Scientist: The target is an LSM domain-containing protein: MKRSELEKYLGKVVTIKLFDNDVITGELHKTGEERFRNDQNLYIPQKCYFLINPQSCLFKSSHVKKLTEGR

The starting binder is an antibody Fv, numbered sequentially along each chain: VH: DVQLVESGGGLVQPGGSLRLSCTVSGISVSYAAITWVRQAPGKGLEYIGYIRSRGNTNYADSVKGRFTISKDTSKNTVYLQMNSLRAEDTAVYYCARSHNSSHSLGLWGQGTLVTVSS VL: DIQMTQSPSTLSASVGDRVTITCQSSQNVYDNDFLSWYQQKPGKAPKLLIYWVNNLQSGVPSRFSGSGSGTEFTLTISSLQPDDFATYYCAGVYPNPVETFGQGTKLEIK

Backbone model:
């Protein structure tokens, strides 16, 4: 999935199918945002993505096979 | 703090079965992706398989059909069921968790030894 | 069969040296960058150093760095410290997904 397309969903609740067919749901965020400054795993210069509520592992936009808005 | 502890290793005869446990603390196993990796004595690391948060699994060809990964959320534990054991399955078995990427293993247990010998 | 070959198999070096370890993959890793580096000391579990080629895991000293793409990858230690004598493994993730470790590189004190 293109980065520009994925970033349209920042702050929204999404359901994502990853390249390994894992399916995760939560609110979409990107690494390096100031709100995460105290988390060494999330406050990094590389552009990666993750979900919260619940928190997922990091992924890249290229790892996303399918995205739908909502749960 | 999140911790992983393996248990259930021991001596088993060829053709036998053994179940290893990976007990997880500090998080629910429902949100953890757990991978099993083994290391034969004096040898390198070998991928075994994983279980994802929704229960989907994947296995290395060397163990496919003989090993099964499952989880029990009520005990916060991931299992590795090993059947039809062979001498070449002798190894320290680790469970590990992806922390910062889908397959990069940021947190490891201490390992449990499985010896397959007559 | 996917093969991940590390070189050298054993490396002798002194404190303060710059060292490099190379991994060669028989196939492109997923997305050309799905490669990790691990450090392991005798009797201990492996420790993740680097993920996705060049991303430093939290708590790993900045003297560790990674580079490469596709089939060839390098771990560099810019100034070797006493704590760095260990065995190092690379690990690649491939389509369907398959994870494969290199055979390891033992870094010994000279």
């Amino acid at each position: 999935m293109k980065r520009s397309e994925l970033e349209k969903y920042l702050g929204k609740v999404v359901t994502i199918k990853l390249f390994d067919n894992d399916v995760i749901t939560g609110e979409l965020h990107k690494t390096g945002e100031e709100r995460f400054r105290n988390d060494q795993n999330l406050y990094i210069p590389q552009k990666c993505y993750f979900l919260i509520n619940p928190q997922s592992c990091l992924f890249k936009s290229s790892h996303v096979k399918k995205l739908t808005e909502g749960r | 703090d999140v911790q992983l502890v393996e248990s259930g290793g021991g001596l088993v005869q060829p053709g036998g079965s053994l179940r290893l446990s990976c007990t997880v603390s500090g998080i629910s196993v429902s949100y953890a992706a757990i991978t099993w990796v083994r290391q034969a004595p004096g040898k390198g690391l070998e991928y075994i398989g994983y279980i994802r948060s929704r229960g989907n699994t994947n296995y290395a060809d060397s163990v496919k059909g003989r090993f099964t990964i499952s989880k029990d959320t009520s005990k916060n534990t991931v299992y590795l069921q090993m059947n039809s054991l062979r001498a070449e399955d002798t190894a320290v078995y680790y469970c590990a968790r992806s922390h910062n990427s889908s397959h990069s293993l940021g947190l490891w247990g201490q390992g449990t030894l499985v010896t397959v010998s007559s | 069969d996917i093969q991940m070959t590390q070189s050298p198999s054993t490396l002798s070096a002194s404190v303060g040296d710059r060292v490099t370890i190379t991994c060669q993959s028989s196939q492109n890793v997923y997305d050309n960058d799905f490669l990790s580096w691990y450090q392991q000391k005798p009797g201990k579990a492996p420790k993740l150093l680097i993920y996705w080629v060049n991303n430093l895991q939290s708590g790993v000293p900045s003297r560790f760095s990674g580079s490469g793409s596709g089939t060839e990858f390098t771990l560099t230690i810019s100034s070797l410290q006493p704590d760095d004598f260990a065995t190092y493994y690379c690990a690649g993730v491939y389509p369907n997904p398959v994870e494969t470790f290199g055979q390891g590189t033992k870094l010994e004190i000279k």

How does it sit?

Colleague: All structures and effects on binding here are model predictions, not measurements. Light-chain Tyr30 and Phe34 lie against target Phe19 and His63, while light-chain Trp52 covers target Cys48, Leu58, Phe59, Lys60 and His63. Salt bridges join light-chain Asp33 to target Lys60 and heavy-chain Arg52 to target Asp20. This is the first parent, the best design so far, on which replacements are made and against which they are judged.

Scientist: What do heavy-chain Ser53Ala and His99Arg do?

Colleague: The design ranks about the same, so the parent stays. Ala53 gives up glancing contacts with target Asp22 and Val23. Position 99 trades its light touch on target Asn41 and Cys57 for a backbone hydrogen bond with target Leu58.

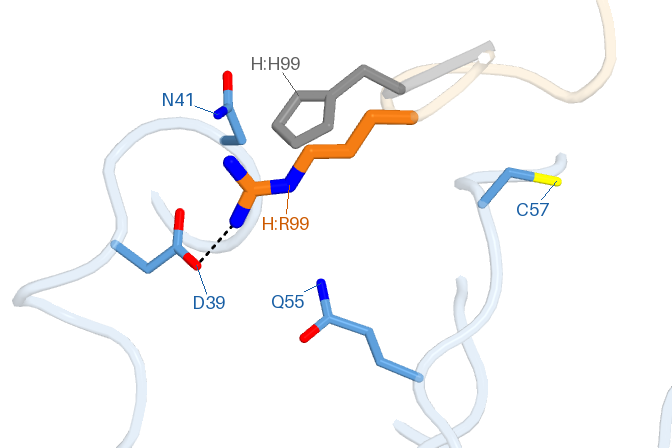
Heavy-chain His99Arg, with the old side chain gray, the new one orange, and target Asp39, Asn41, Gln55 and Cys57 blue. Each close-up shows one of several predicted models, with close polar atoms joined by dashes; the text follows the consensus of the predictions, so the two can differ.

Scientist: And heavy-chain Tyr31Ser with light-chain Tyr30Phe?

Colleague: Predicted affinity decreases. Ser31 still meets target Pro54, while Phe30 keeps target Phe19 but loses His63. The missing hydroxyl may matter there, though the two replacements cannot be separated.

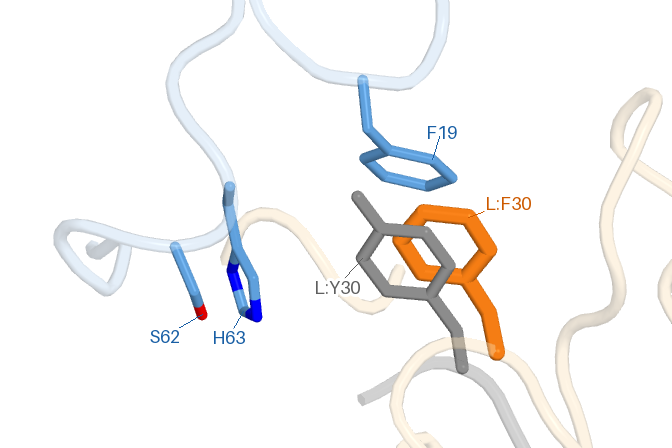
Light-chain Tyr30Phe beside target Phe19, Ser62 and His63.

Scientist: What about light-chain Asp31Asn and Tyr51Gly?

Colleague: That design ranks worse. Asn31 preserves the hydrogen bond to target Ser62 without the negative charge, and Gly51 loses faint contacts with target Ile44 and Leu58. Removing a framework ring might also loosen the neighboring Trp52.

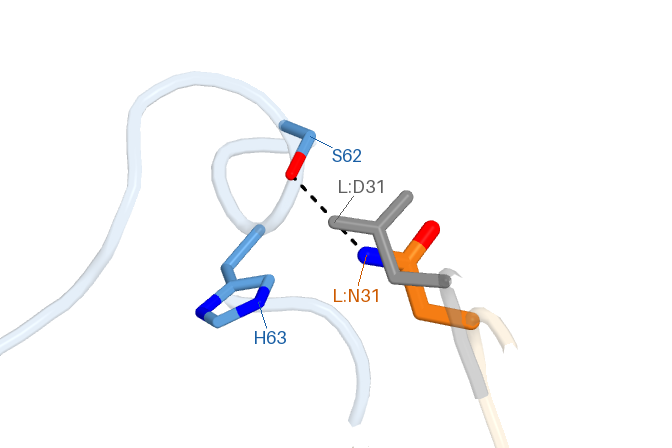
Light-chain Asp31Asn with target Ser62 and His63.

Scientist: Heavy-chain Tyr50Val?

Colleague: Predicted affinity is essentially unchanged, and the parent stays. Tyrosine only grazes target Asp20, and valine makes no lasting contact, so this ring seems dispensable.

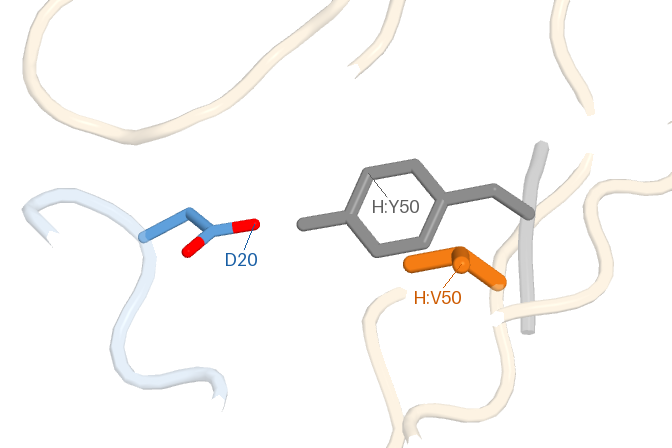
Heavy-chain Tyr50Val near target Asp20.

Scientist: How do heavy-chain Tyr31Leu and Ser101Tyr fare?

Colleague: They are expected to reduce affinity. Tyr101 settles against target Leu18 and Leu58, where serine only brushes Cys57 and Leu58, but Leu31 lets go of target Pro54. That loss may outweigh the gain, or position 101 may tolerate bulk poorly.

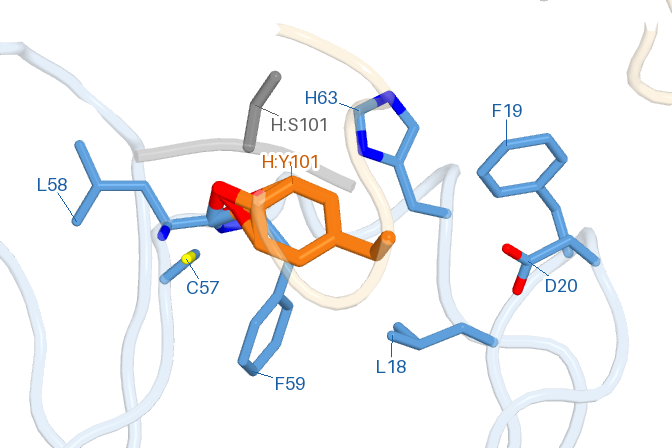
Heavy-chain Ser101Tyr near target Leu18, Cys57 and Leu58, with the old binder laid onto the new pose.

Scientist: What happens with light-chain Trp52Val?

Colleague: By the model, the design is far less likely to bind. Tryptophan's broad ring spans the target patch around Leu58 and Phe59, which a small, branched valine probably cannot cover. The model finds no reliable placement for this design, so its new contacts are unknown.

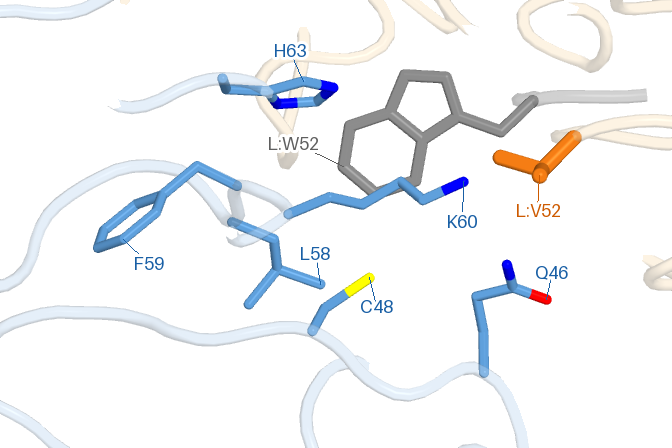
Light-chain Trp52Val with target Cys48, Leu58, Phe59, Lys60 and His63.

Scientist: And heavy-chain Gly55Tyr with light-chain Pro95Arg?

Colleague: The design is predicted to bind more weakly. Neither original residue holds the target, nor does Tyr55, and Arg95 just reaches target Phe19. However, heavy-chain Arg52 loses its salt bridge to target Asp20, and heavy-chain Arg54 loses target Val23 and Thr25. Replacing a flexible glycine may distort their loop, CDR-H2.

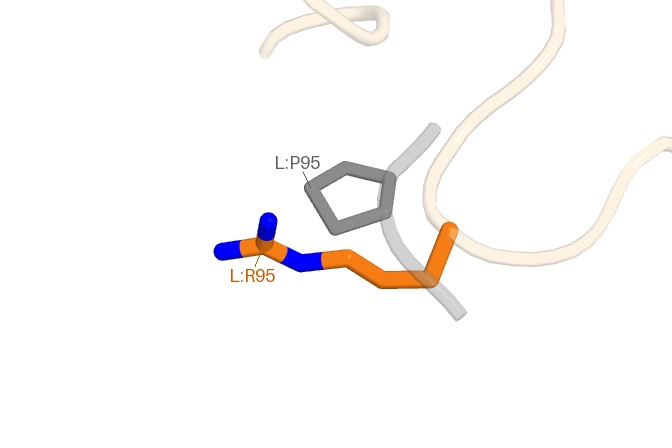
Light-chain Pro95Arg, with no target residue close enough to draw.

Scientist: What does heavy-chain Ser101Arg do?

Colleague: It ranks worse. Both side chains merely skim target Cys57 and Leu58, so the contacts do not explain it. As with tyrosine here, size may be the difficulty.

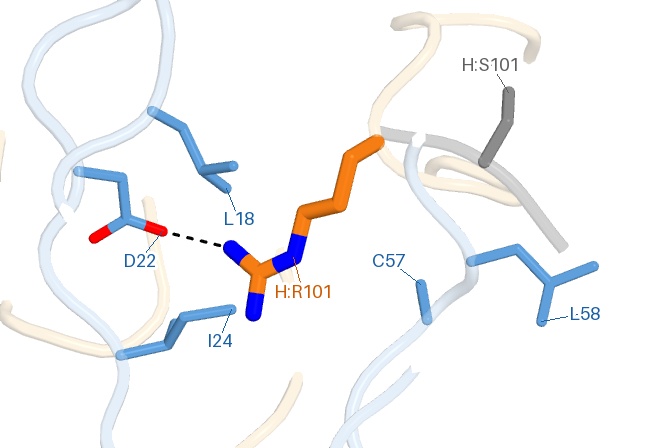
Heavy-chain Ser101Arg among target Leu18, Asp22, Ile24, Cys57 and Leu58.

Scientist: And heavy-chain Ser53Arg?

Colleague: Predicted affinity increases, and this becomes the parent. Serine hardly reaches target Asp22 and Val23. Arginine forms a salt bridge and a backbone hydrogen bond with target Asp22, and lies along that residue and Ile24. Its charged tip and long stem appear to suit an acid beside a hydrophobic residue, despite losses elsewhere, including heavy-chain His103's contact with target Phe19.

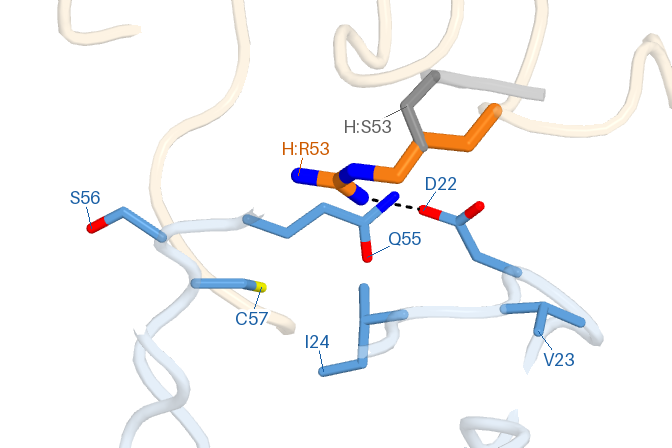
Heavy-chain Ser53Arg with target Asp22, Val23 and Ile24.

Scientist: What about light-chain Pro95Glu and Pro97Gly?

Colleague: The design ranks better, and both join Arg53 in the parent. Position 95 stays off the target, while position 97 goes from grazing target Asp20 to grazing Phe19 as well. These contacts explain little; removing the prolines may let CDR-L3 relax.

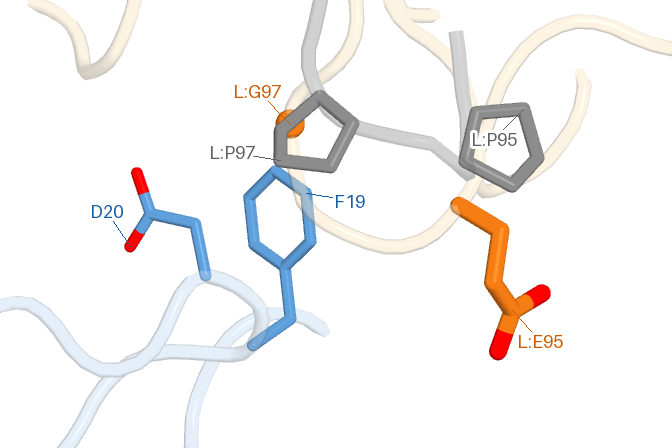
Light-chain Pro97Gly and Pro95Glu with target Phe19 and Asp20.

Scientist: Heavy-chain Tyr31Asn together with His103Val?

Colleague: This design is predicted to bind more tightly and becomes the parent. Asn31 retains only a slight touch on target Pro54. In the outgoing parent, His103 contacts target Phe19 and hydrogen-bonds to Asp20; valine keeps just Phe19, and heavy-chain Ser102 gains a backbone hydrogen bond with target Leu58. A compact hydrophobic residue may seat CDR-H3 better, though neither replacement is tested alone.

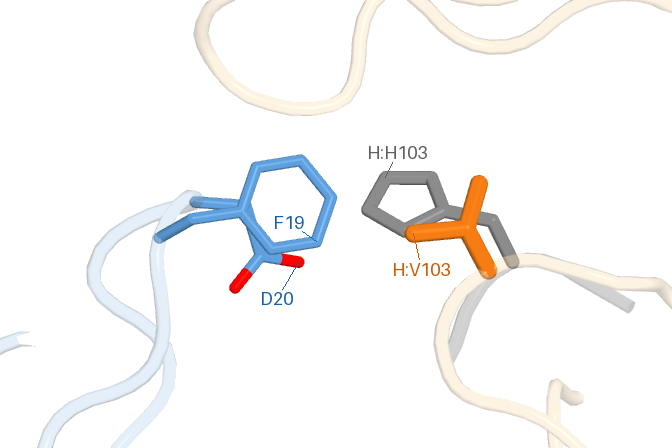
Heavy-chain His103Val beside target Phe19 and Asp20.

Scientist: How about heavy-chain Ser102Arg with light-chain Asp33Pro?

Colleague: Predicted affinity decreases sharply. Arg102 loses the backbone bond to target Leu58 and only brushes that residue and Cys57. Pro33 still touches target Lys60 but cannot form aspartate's salt bridge. Either loss could be responsible, and heavy-chain Arg53 also loses its packing against target Asp22 and Ile24.

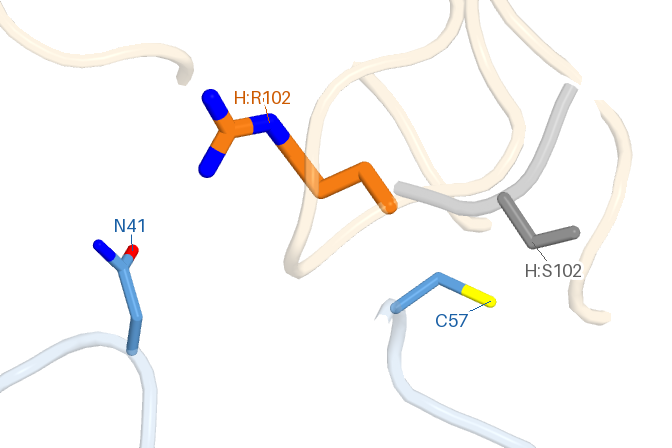
Heavy-chain Ser102Arg near target Asn41 and Cys57, with the old binder laid onto the new pose.

Scientist: What does heavy-chain Val103Arg do?

Colleague: It ranks far worse. Arginine gains a salt bridge to target Asp20 but gives up valine's contact with Phe19, and heavy-chain Ser102 loses its bond to target Leu58. The charge pair apparently cannot repay a poorer fit of the loop.

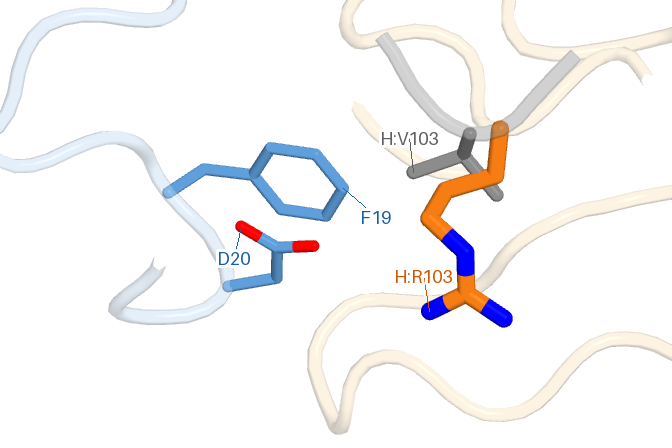
Heavy-chain Val103Arg with target Phe19 and Asp20.

Scientist: And heavy-chain Arg53Tyr with light-chain Asn55Trp?

Colleague: The pair is expected to reduce affinity greatly. Tyr53 keeps the backbone bond to target Asp22 and still lies against it and Ile24, but the salt bridge disappears. Trp55 rests on target Ile44 and Cys48, whereas asparagine scarcely meets Pro45. The lost charge is a plausible cause, although the bulky tryptophan may contribute.

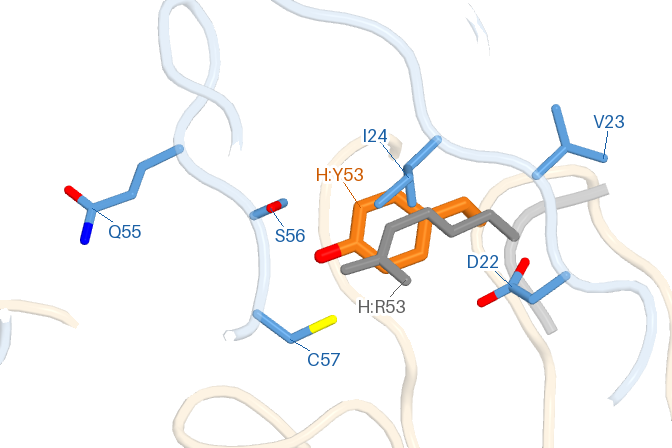
Heavy-chain Arg53Tyr beside target Asp22, Val23 and Ile24.

Scientist: What about the reversal, heavy-chain Arg53Ser?

Colleague: The design is predicted to bind far more weakly. Serine hydrogen-bonds to target Asp22 but provides neither the salt bridge nor the packing against Ile24. Heavy-chain Asn56 and Ser102 also lose their bonds to the target backbone. This single replacement suggests that arginine helps hold the wider interface in place.

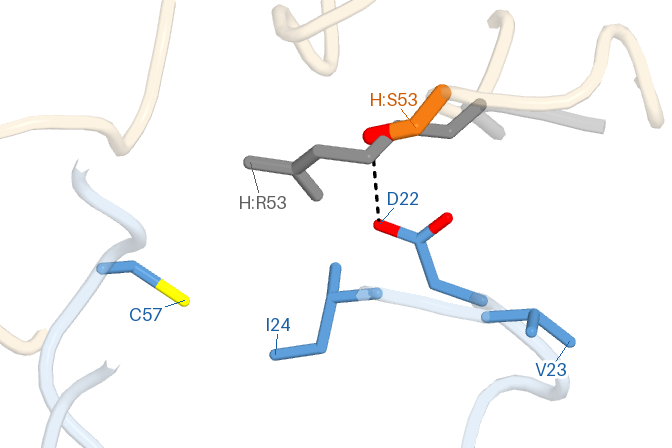
Heavy-chain Arg53Ser with target Asp22, Val23, Ile24 and Cys57.

Scientist: And heavy-chain Ala33Ser?

Colleague: It ranks about level with the parent, which stays. Either small residue only skims target Asp22, so the hydroxyl seems to add little.

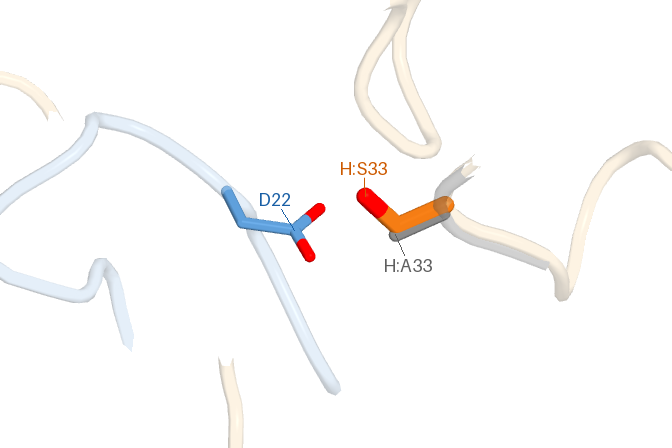
Heavy-chain Ala33Ser near target Asp22.

Scientist: Which design is best overall?

Colleague: The one carrying heavy-chain Tyr31Asn, Ser53Arg and His103Val with light-chain Pro95Glu and Pro97Gly. It ranks far better than the start, and its interface is predicted with confidence: VH: DVQLVESGGGLVQPGGSLRLSCTVSGISVSNAAITWVRQAPGKGLEYIGYIRRRGNTNYADSVKGRFTISKDTSKNTVYLQMNSLRAEDTAVYYCARSHNSSVSLGLWGQGTLVTVSS VL: DIQMTQSPSTLSASVGDRVTITCQSSQNVYDNDFLSWYQQKPGKAPKLLIYWVNNLQSGVPSRFSGSGSGTEFTLTISSLQPDDFATYYCAGVYENGVETFGQGTKLEIK

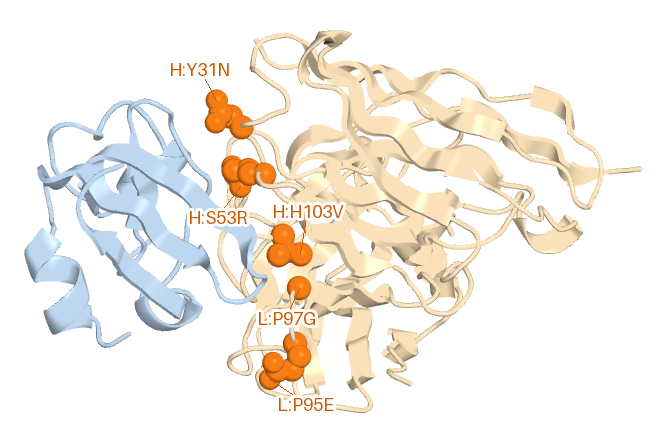
The whole final complex, with the target pale blue, the binder pale orange, and side chains that differ from the start as orange spheres.

Scientist: So what does this target want from a binder?

Colleague: The predictions favor aromatic cover from the light chain: tryptophan at 52 over the target's Leu58 and Phe59 patch, and Tyr30 and Phe34 against target Phe19 and His63. They also favor matched charges, with heavy-chain Arg53 on target Asp22, heavy-chain Arg52 on target Asp20, and light-chain Asp33 on target Lys60. In the heavy chain, compact Val103 suits target Phe19, while Asn100 and Ser102 pair backbones with target Leu58. Single replacements most clearly support light-chain Trp52 and heavy-chain Arg53.

The predictions disfavor shrinking that tryptophan, removing that arginine, or putting bulky residues at heavy-chain 101 to 103, even when a new salt bridge or hydrophobic contact appears.